Scientist: The target is bacterial orotate phosphoribosyltransferase, an enzyme of pyrimidine biosynthesis.

Its sequence is: MSQDQVLDIFRNSEALLEGHFRLTSGRHSNRYVQCAQVLQHPPYTERLSRHLAALLRKGVGLPDVVIGPAMGGILVAYEVGRALGVRAIFTEREKGLMTLRRNFVVRPGETVVVCEDVVTTGGSVREVIDVATAAGGRVAAVAALVDRSNGQVDFGVPFFAALSMEVLSWPPEECPLCKEGTPAIKPGSRT

The starting binder is a nanobody: QVQLQESGGGLVQAGGSLRLSCAVSGIIFSKSILYWYRQAPGKQRELVAIILTKGGAGYADSAKGRFTISRDNTKNTVYLQMDNLKPEDTAVYYCNADLNFRQYWGQGTQVTVSS

In silico complex, binder last:
């Protein structure tokens, strides 16, 4: 799958936003990705996940299990697992702690791929890596629909993304869009 | 066939200046967002500067007050003026152009700052 084909899926889903955005952190950005806009379309999610599965097979081979954090990681893990023909499980937060529930297990010696919809800081992915490792699994790779980390993430294993994009943010006093005079809005807001 | 060609790198003494250029062809330059990144040996690539389509510029903390990004839409060229250079500015500097979320990278130009 070419990068232009990947971008077309994100564009056709209206998942890629350009503008002047105020983020919940108070920082401003010129771009935003709403990956849920892609995920609402099962055919697009399936195609992107087949692409990730192909990258994973070529890069690290066939894992025993794929795992993703709730909520966004569930759909990606499921579709990647389907494309690879392996079981797909997910973690959930239980009182703030990333946890395997529902009697899901990672068995000692199993190879694991961690799936996510969007990687920003990589925090949730690291928590899932820790859960799988504590269970005796070996994490072989990370896969995501979108890498938004700006190259600031190192998981210690290969990281495959369908789309990589630089999304910058600034405090308001340093925002180049404020200097251009356009008003900042919340992503997806009409107000 | 998008091409980004960086030039202007080289060896310079600390406190000196360099001007990097990046000539861009094969995309609509005036509608592109332009970036300069750098990567030092053993480190991850980091943003240095961004210039938006209307000329709004942003800088990393390490570059503020010393570096100036600019663009010339008639020459399809983005520039990085680097002043008061320090040894820690030693890196390969990469030009990046982004048109409608499609990013294109140059091959990079080496900047070496001796003490």

Where does it sit?

Colleague: Numbering each chain sequentially, without an antibody scheme, its CDR3 loop lies by target Asp4, Leu7, Arg11, Leu16, Glu18, Arg31 and Met165. CDR2 meets target Trp170 and a helix carrying Pro176, Leu177 and Glu180, while CDR1 and the framework reach the area around target Glu166 and Leu168. All structures and binding effects here are computed predictions, not measurements.

Scientist: Does the mutation Leu52Gly make the starting nanobody a worse binder?

Colleague: Yes, it is predicted to bind worse. Binder Leu52, in CDR2, rests against target Pro176, Leu177 and Glu180, whereas glycine only grazes Glu180. Removing the side chain probably costs hydrophobic packing on that helix. The starting sequence remains the working design, the one each mutation is made on.

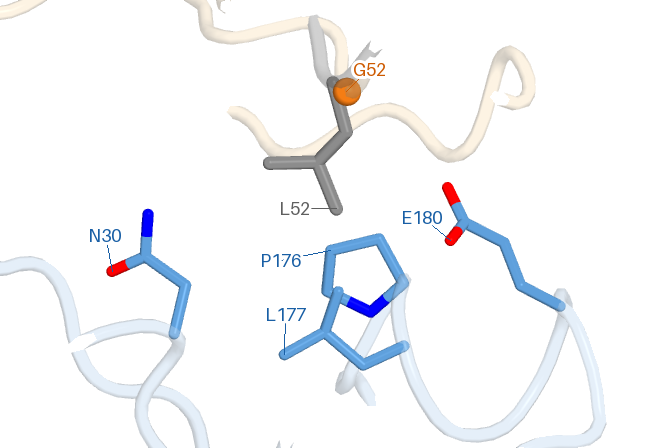
Leu52Gly near target Pro176, Leu177 and Glu180, with the old side chain gray, the new residue orange and target residues blue. Only one of the repeated predictions is pictured each time, with dashes for its possible hydrogen bonds; the discussion ignores those that don't recur across predictions.

Scientist: Is binding up, down or flat after Phe101Thr?

Colleague: Far down, in the prediction. Binder Phe101, in CDR3, lies against target Leu16, Glu18, Arg31 and Met165. With threonine there is no reliable model of the complex. A small polar side chain presumably cannot cover the surface that the ring does.

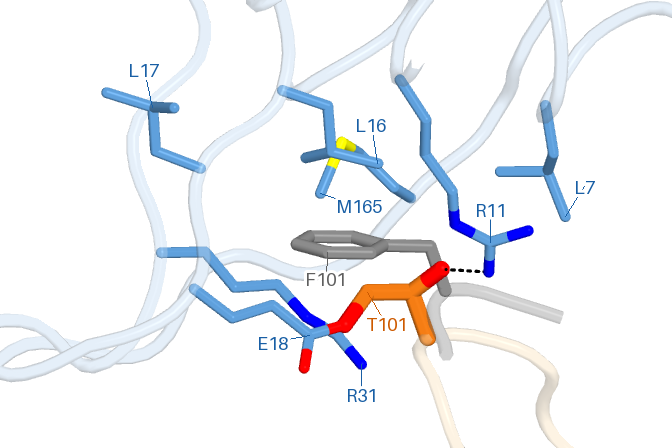
Phe101Thr among target Leu16, Glu18, Arg31 and Met165.

Scientist: After Arg102Met, how well does the nanobody bind?

Colleague: About as well as before, by prediction. Binder Arg102, in CDR3, forms a salt bridge with target Asp4 and leans on Leu7. Methionine keeps only the Leu7 contact, which suggests the charge pair is dispensable. The working design keeps arginine.

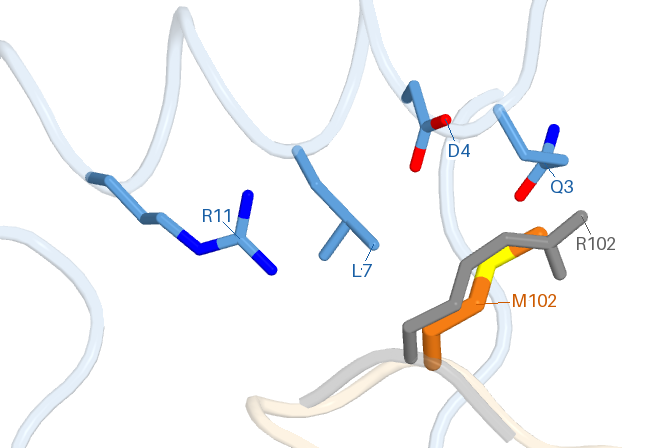
Arg102Met beside target Asp4, Leu7 and Arg11.

Scientist: Is complex formation favoured or disfavoured by Ala57Glu/Arg102Lys?

Colleague: Favoured, as computed, and this becomes the working design. Binder position 57, in CDR2, only skims target Pro176 and Lys179 with either residue. Binder Lys102 keeps the salt bridge to target Asp4 and presses against that residue instead of Leu7. Binder Lys54 and Gly55 also gain backbone hydrogen bonds to target Glu180. This design alone cannot tell us which mutation helps.

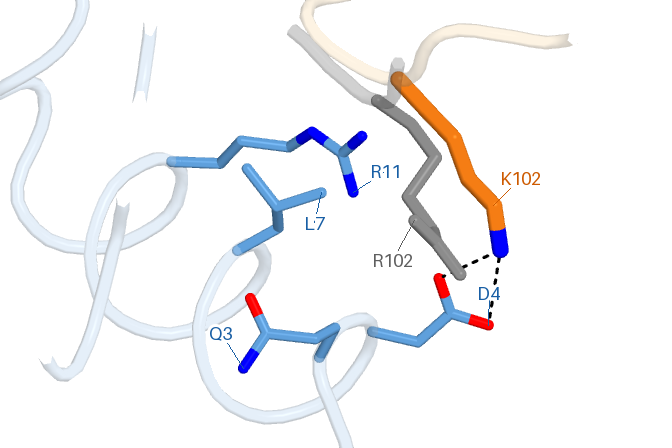
Arg102Lys beside target Asp4, Leu7 and Arg11.

Scientist: With Leu52Ile, is it a worse binder than the working design?

Colleague: Yes, it is predicted to bind far worse. Of leucine's target partners, Pro176, Leu177 and Glu180, isoleucine retains only Leu177, and binder Lys54 loses its backbone hydrogen bond to target Glu180. The side chains are equal in size, so the likely problem is shape: isoleucine branches closer to the backbone.

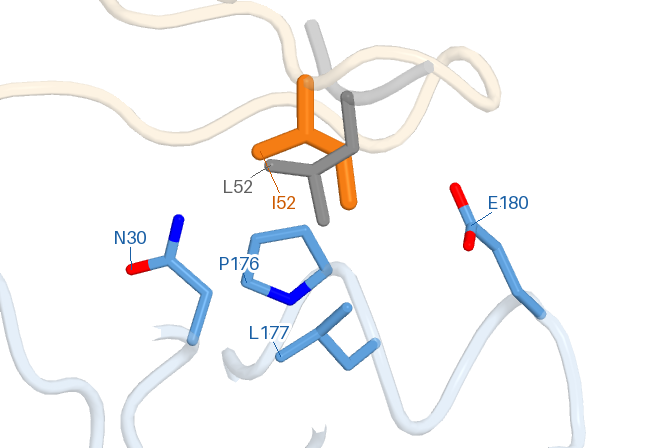
Leu52Ile near target Pro176, Leu177 and Glu180.

Scientist: Up, down or flat with Phe101Gln?

Colleague: Predicted binding is sharply down. Where the binder's ring nestled among target Leu16, Glu18, Arg31 and Met165, glutamine leaves the nanobody without a trustworthy placement. It is longer than threonine but also polar, so extra reach seems no substitute for a broad nonpolar face.

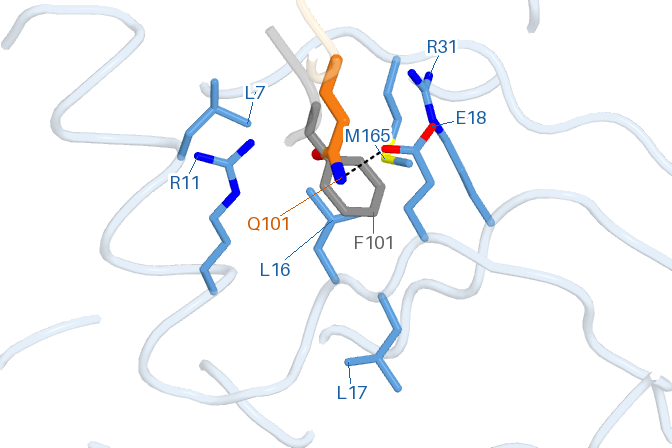
Phe101Gln among target Leu16, Glu18, Arg31 and Met165.

Scientist: How well does it bind after Asp98Arg?

Colleague: Much less well, according to the prediction. Binder Asp98, in CDR3, makes a salt bridge with target Arg31. The arginine design has no dependable bound arrangement, so its contacts are unknown, but replacing an attractive pair with two positive charges is a plausible cause.

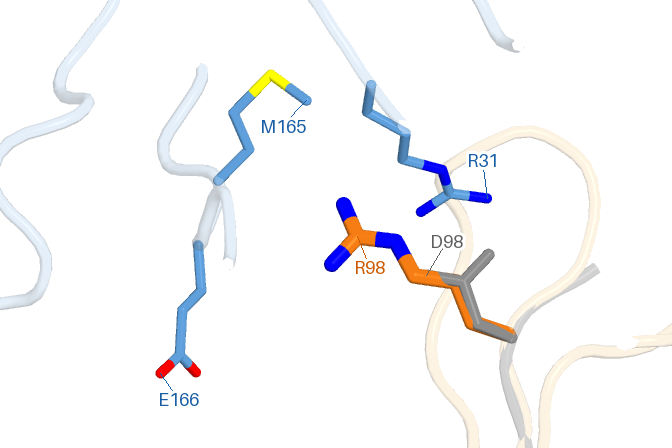
Asp98Arg, overlaid on the earlier design's pose, near target Arg31, Met165 and Glu166.

Scientist: Does Ser32Ala favour or disfavour the complex?

Colleague: Neither; predicted formation is essentially unaffected. Binder position 32, in CDR1, has no consistent contact with the target as serine or alanine, so the hydroxyl probably adds little. Serine stays.

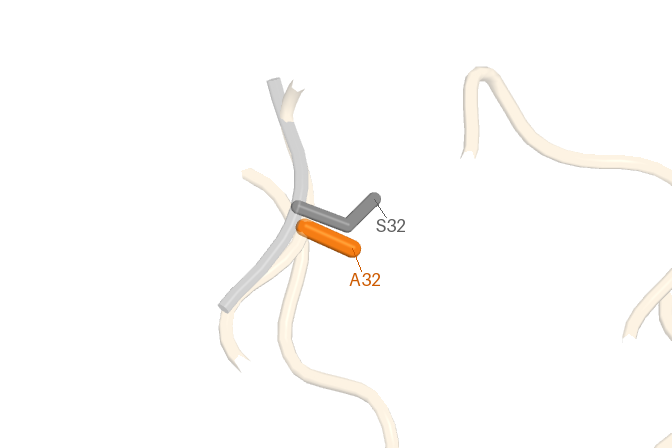
Ser32Ala, with no target residue close enough to be drawn.

Scientist: Does Leu52Asn/Phe101Leu make it a worse binder?

Colleague: Yes, far worse in the prediction. These mutations replace both the binder leucine on the target's Pro176 helix and the binder ring by target Leu16 and Met165, and no convincing complex emerges. Asparagine is polar, and leucine lacks phenylalanine's flat face. Either could hurt, and their effects cannot be separated here.

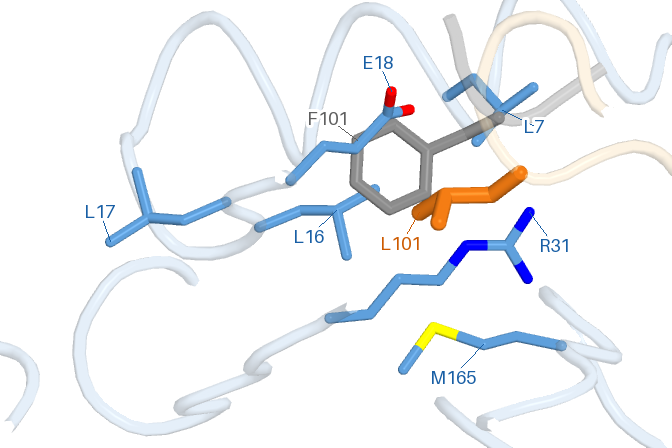
Phe101Leu among target Leu16, Glu18, Arg31 and Met165.

Scientist: Is binding up, down or flat after Tyr35Phe?

Colleague: Flat, as modelled. In the working design, binder Tyr35 in CDR1 only brushes target Arg31 and Leu168. Phenylalanine settles more firmly against Leu168, a reasonable nonpolar match, but without evident benefit. Tyrosine is retained.

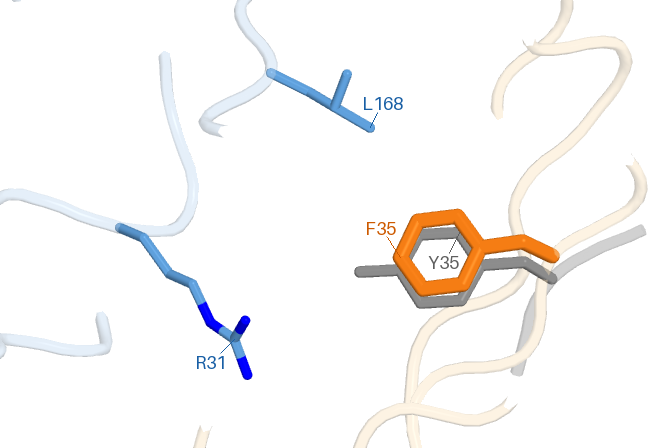
Tyr35Phe near target Arg31 and Leu168.

Scientist: After Gln103Lys, how well does it bind?

Colleague: Better than before, by prediction, so the mutation joins the working design. Binder Gln103, in CDR3, has no lasting target contact, while lysine just reaches target Glu166. A positive charge near that carboxylate may help, though so light a contact does not fully explain the gain.

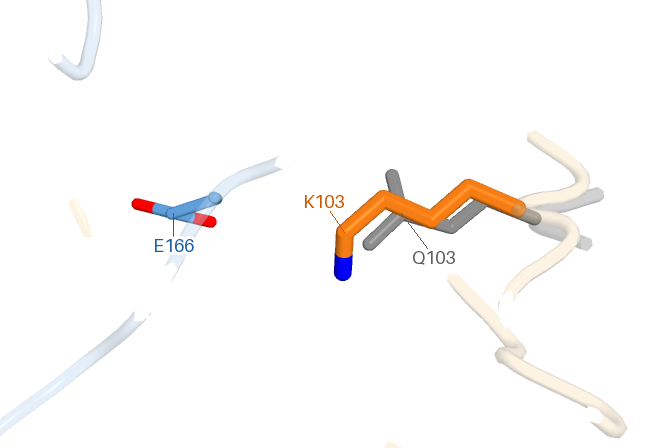
Gln103Lys near target Glu166.

Scientist: Is complex formation favoured or disfavoured by Ile50Val/Asp98Glu?

Colleague: Disfavoured, in the prediction. Binder Ile50, in CDR2, sits against target Trp170, which the shorter valine hardly reaches. Binder Glu98 keeps the salt bridge to target Arg31. The cost could come from looser packing, from accommodating a longer acid, or from both.

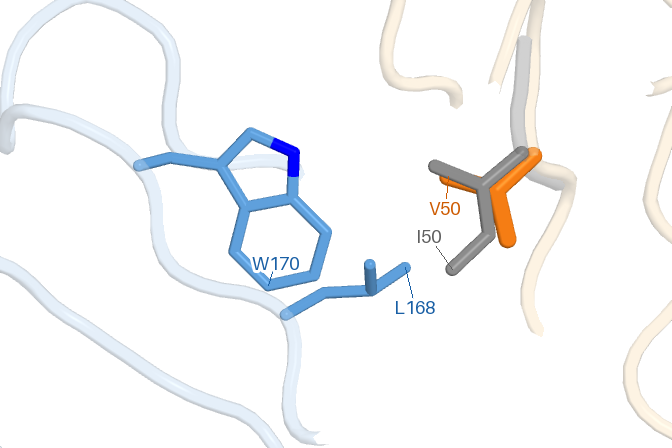
Ile50Val near target Leu168 and Trp170.

Scientist: Is it a worse binder after Ile33Glu/Lys102Phe?

Colleague: Yes, it is expected to bind far worse. Binder Ile33, in CDR1, lightly touches target Glu18, Asn30 and Arg31, and glutamate there hydrogen bonds to Asn30. Binder Lys102 pairs with target Asp4 and, in the working design, leans on Leu7; phenylalanine contacts both without the salt bridge. Binder Phe101 also gains contact with target Leu7. These contacts do not readily explain such a loss. An acid near target Glu18 or a bulky ring by Asp4 might be responsible.

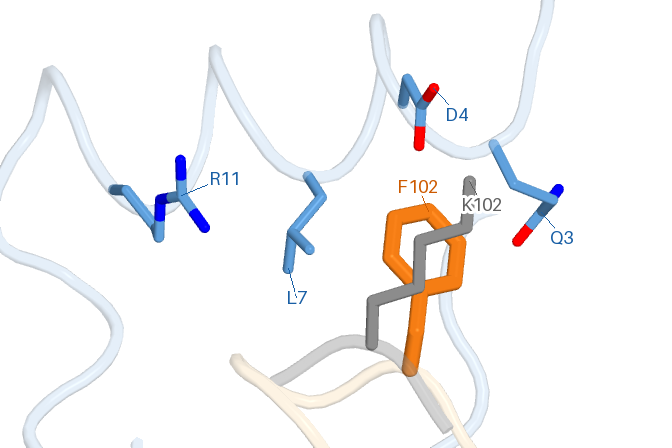
Lys102Phe beside target Asp4, Leu7 and Arg11.

Scientist: Up, down or flat for the reversion Glu57Ala?

Colleague: Flat, as computed. Binder residue 57 now hydrogen bonds to target Lys179 through its backbone, which alanine does too. That suggests the earlier paired gain owes more to Arg102Lys, although the background now includes binder Lys103. The working design keeps Glu57.

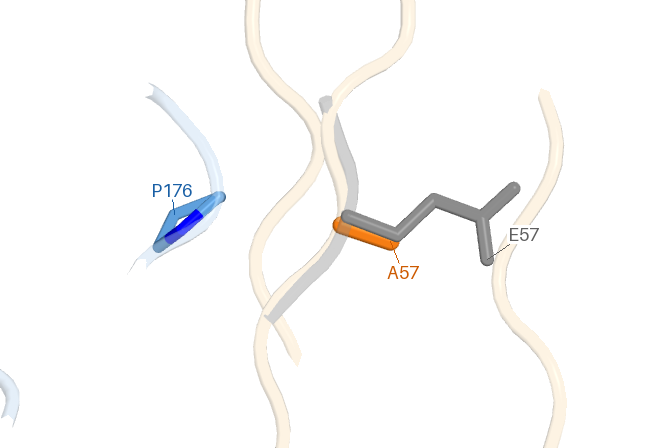
Glu57Ala near target Pro176.

Scientist: How well does it bind with Gly58Ala?

Colleague: Predicted binding is better than before, and this becomes the working design. Binder Gly58, in CDR2, scarcely meets target Pro176, whereas alanine fits against both Trp170 and Pro176. Its methyl group probably fills a small space beside those rings, and may also stiffen the backbone.

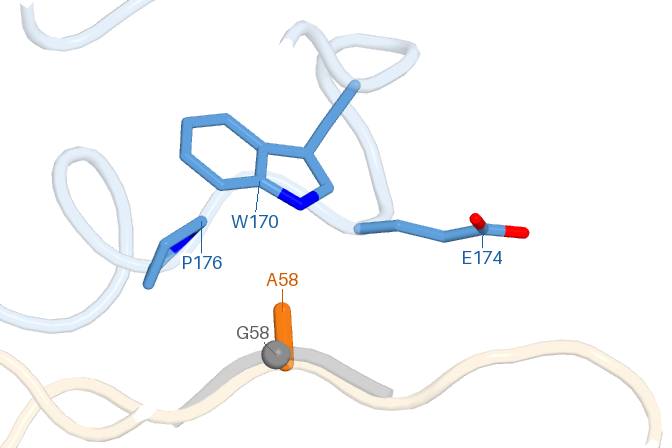
Gly58Ala near target Trp170, Glu174 and Pro176.

Scientist: Does Asp98Asn favour or disfavour the complex?

Colleague: It is predicted to disfavour it strongly. The binder's salt bridge to target Arg31 becomes a hydrogen bond. Asparagine is nearly the same shape as aspartate but neutral, so this points to the negative charge itself, in agreement with Asp98Arg.

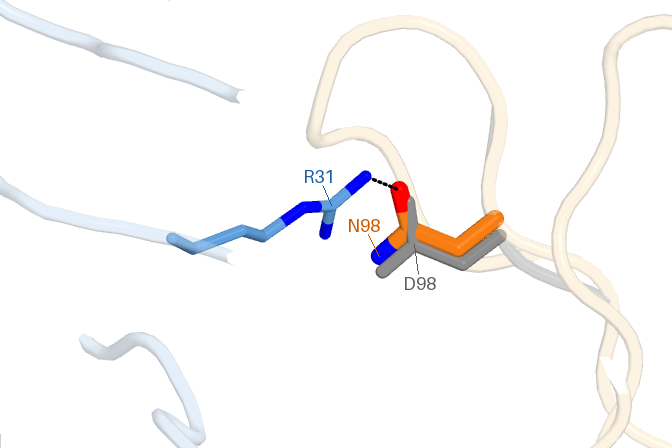
Asp98Asn beside target Arg31.

Scientist: Is it a worse binder with Phe101Tyr/Lys103Tyr?

Colleague: Yes, modelled binding is worse. Binder Tyr101 keeps most of the ring's contacts, trades target Leu17 for Leu7 and hydrogen bonds to Glu18. Where binder Lys103 only grazed target Glu166, tyrosine lies against Met165 and Glu166 and hydrogen bonds to Arg31 and the Glu166 backbone. Binder Tyr37, however, loses its packing against target Glu166. The new bonds may not repay the cost of burying hydroxyls or removing a positive charge, and neither mutation can be singled out.

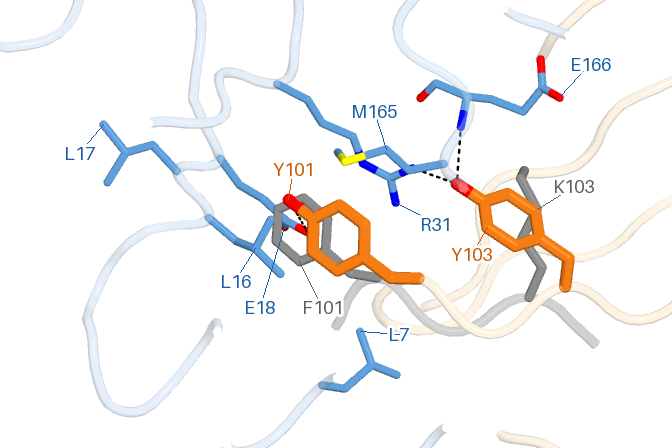
Phe101Tyr/Lys103Tyr among target Leu7, Glu18, Arg31, Met165 and Glu166.

Scientist: Is binding up, down or flat after Leu52Gln/Gly56Arg?

Colleague: Far down, by prediction. In the working design, binder Leu52 covers target Pro176, Leu177 and Glu180, and binder Gly56 makes a backbone hydrogen bond to target Glu180. The mutated nanobody cannot be placed with confidence. Glutamine may suit that patch poorly, or arginine may distort the CDR2 turn.

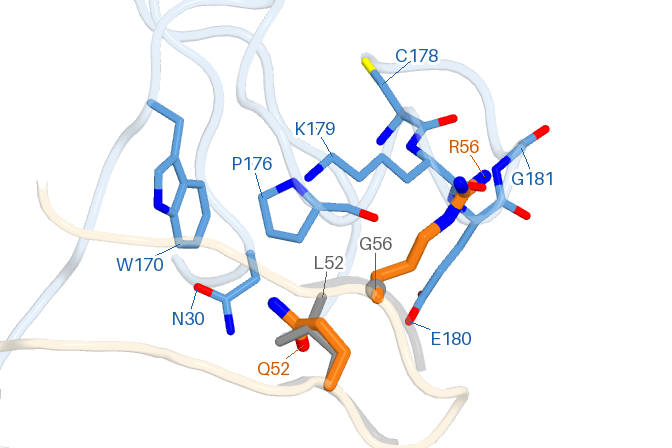
Leu52Gln/Gly56Arg, overlaid on the earlier design's pose, near target Pro176, Leu177, Lys179 and Glu180.

Scientist: Which design is best overall?

Colleague: The one carrying Ala57Glu/Gly58Ala/Arg102Lys/Gln103Lys. It is predicted to bind far better than the start, and its interface is modelled with confidence.

Its sequence is: QVQLQESGGGLVQAGGSLRLSCAVSGIIFSKSILYWYRQAPGKQRELVAIILTKGGEAYADSAKGRFTISRDNTKNTVYLQMDNLKPEDTAVYYCNADLNFKKYWGQGTQVTVSS

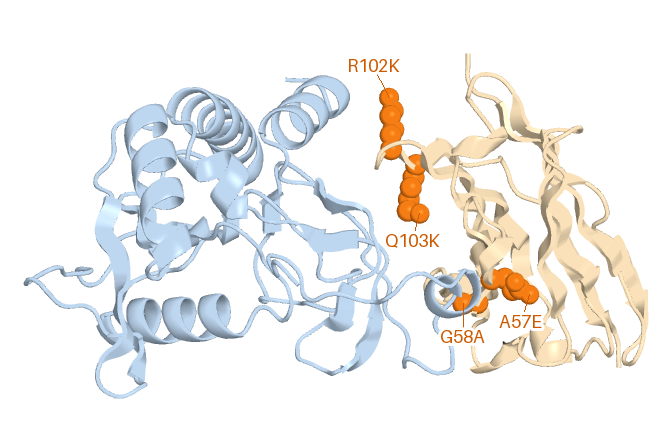
The whole final complex, with the target pale blue, the binder pale orange and side chains that differ from the start as orange spheres.

Scientist: So what does this target want from a binder?

Colleague: The predictions favour three anchors on the binder: leucine at 52 against the target's Pro176 helix, phenylalanine at 101 on the patch around target Leu16 and Met165, and aspartate at 98 opposite target Arg31. Around them, they favour alanine at 58 against target Trp170 and Pro176, lysine at 103 near target Glu166, and probably lysine at 102 by target Asp4. The modelled interface also has CDR2 backbone hydrogen bonds to target Lys179 and Glu180, and framework contacts from binder Tyr37 to target Glu166 and binder Lys64 to target Glu174. Binder positions 32, 35 and 57 tolerate the changes tried.

The predictions argue against removing or reshaping the binder's side chain at 52, putting threonine or glutamine at 101, and neutralising or reversing the charge at 98. Shortening binder Ile50, lengthening Asp98, adding an acid at 33, using leucine or tyrosine at 101, and placing rings at 102 or 103 are also suspect, though each appears only in a pair. Matching shape and charge seems to matter more here than simply adding contacts.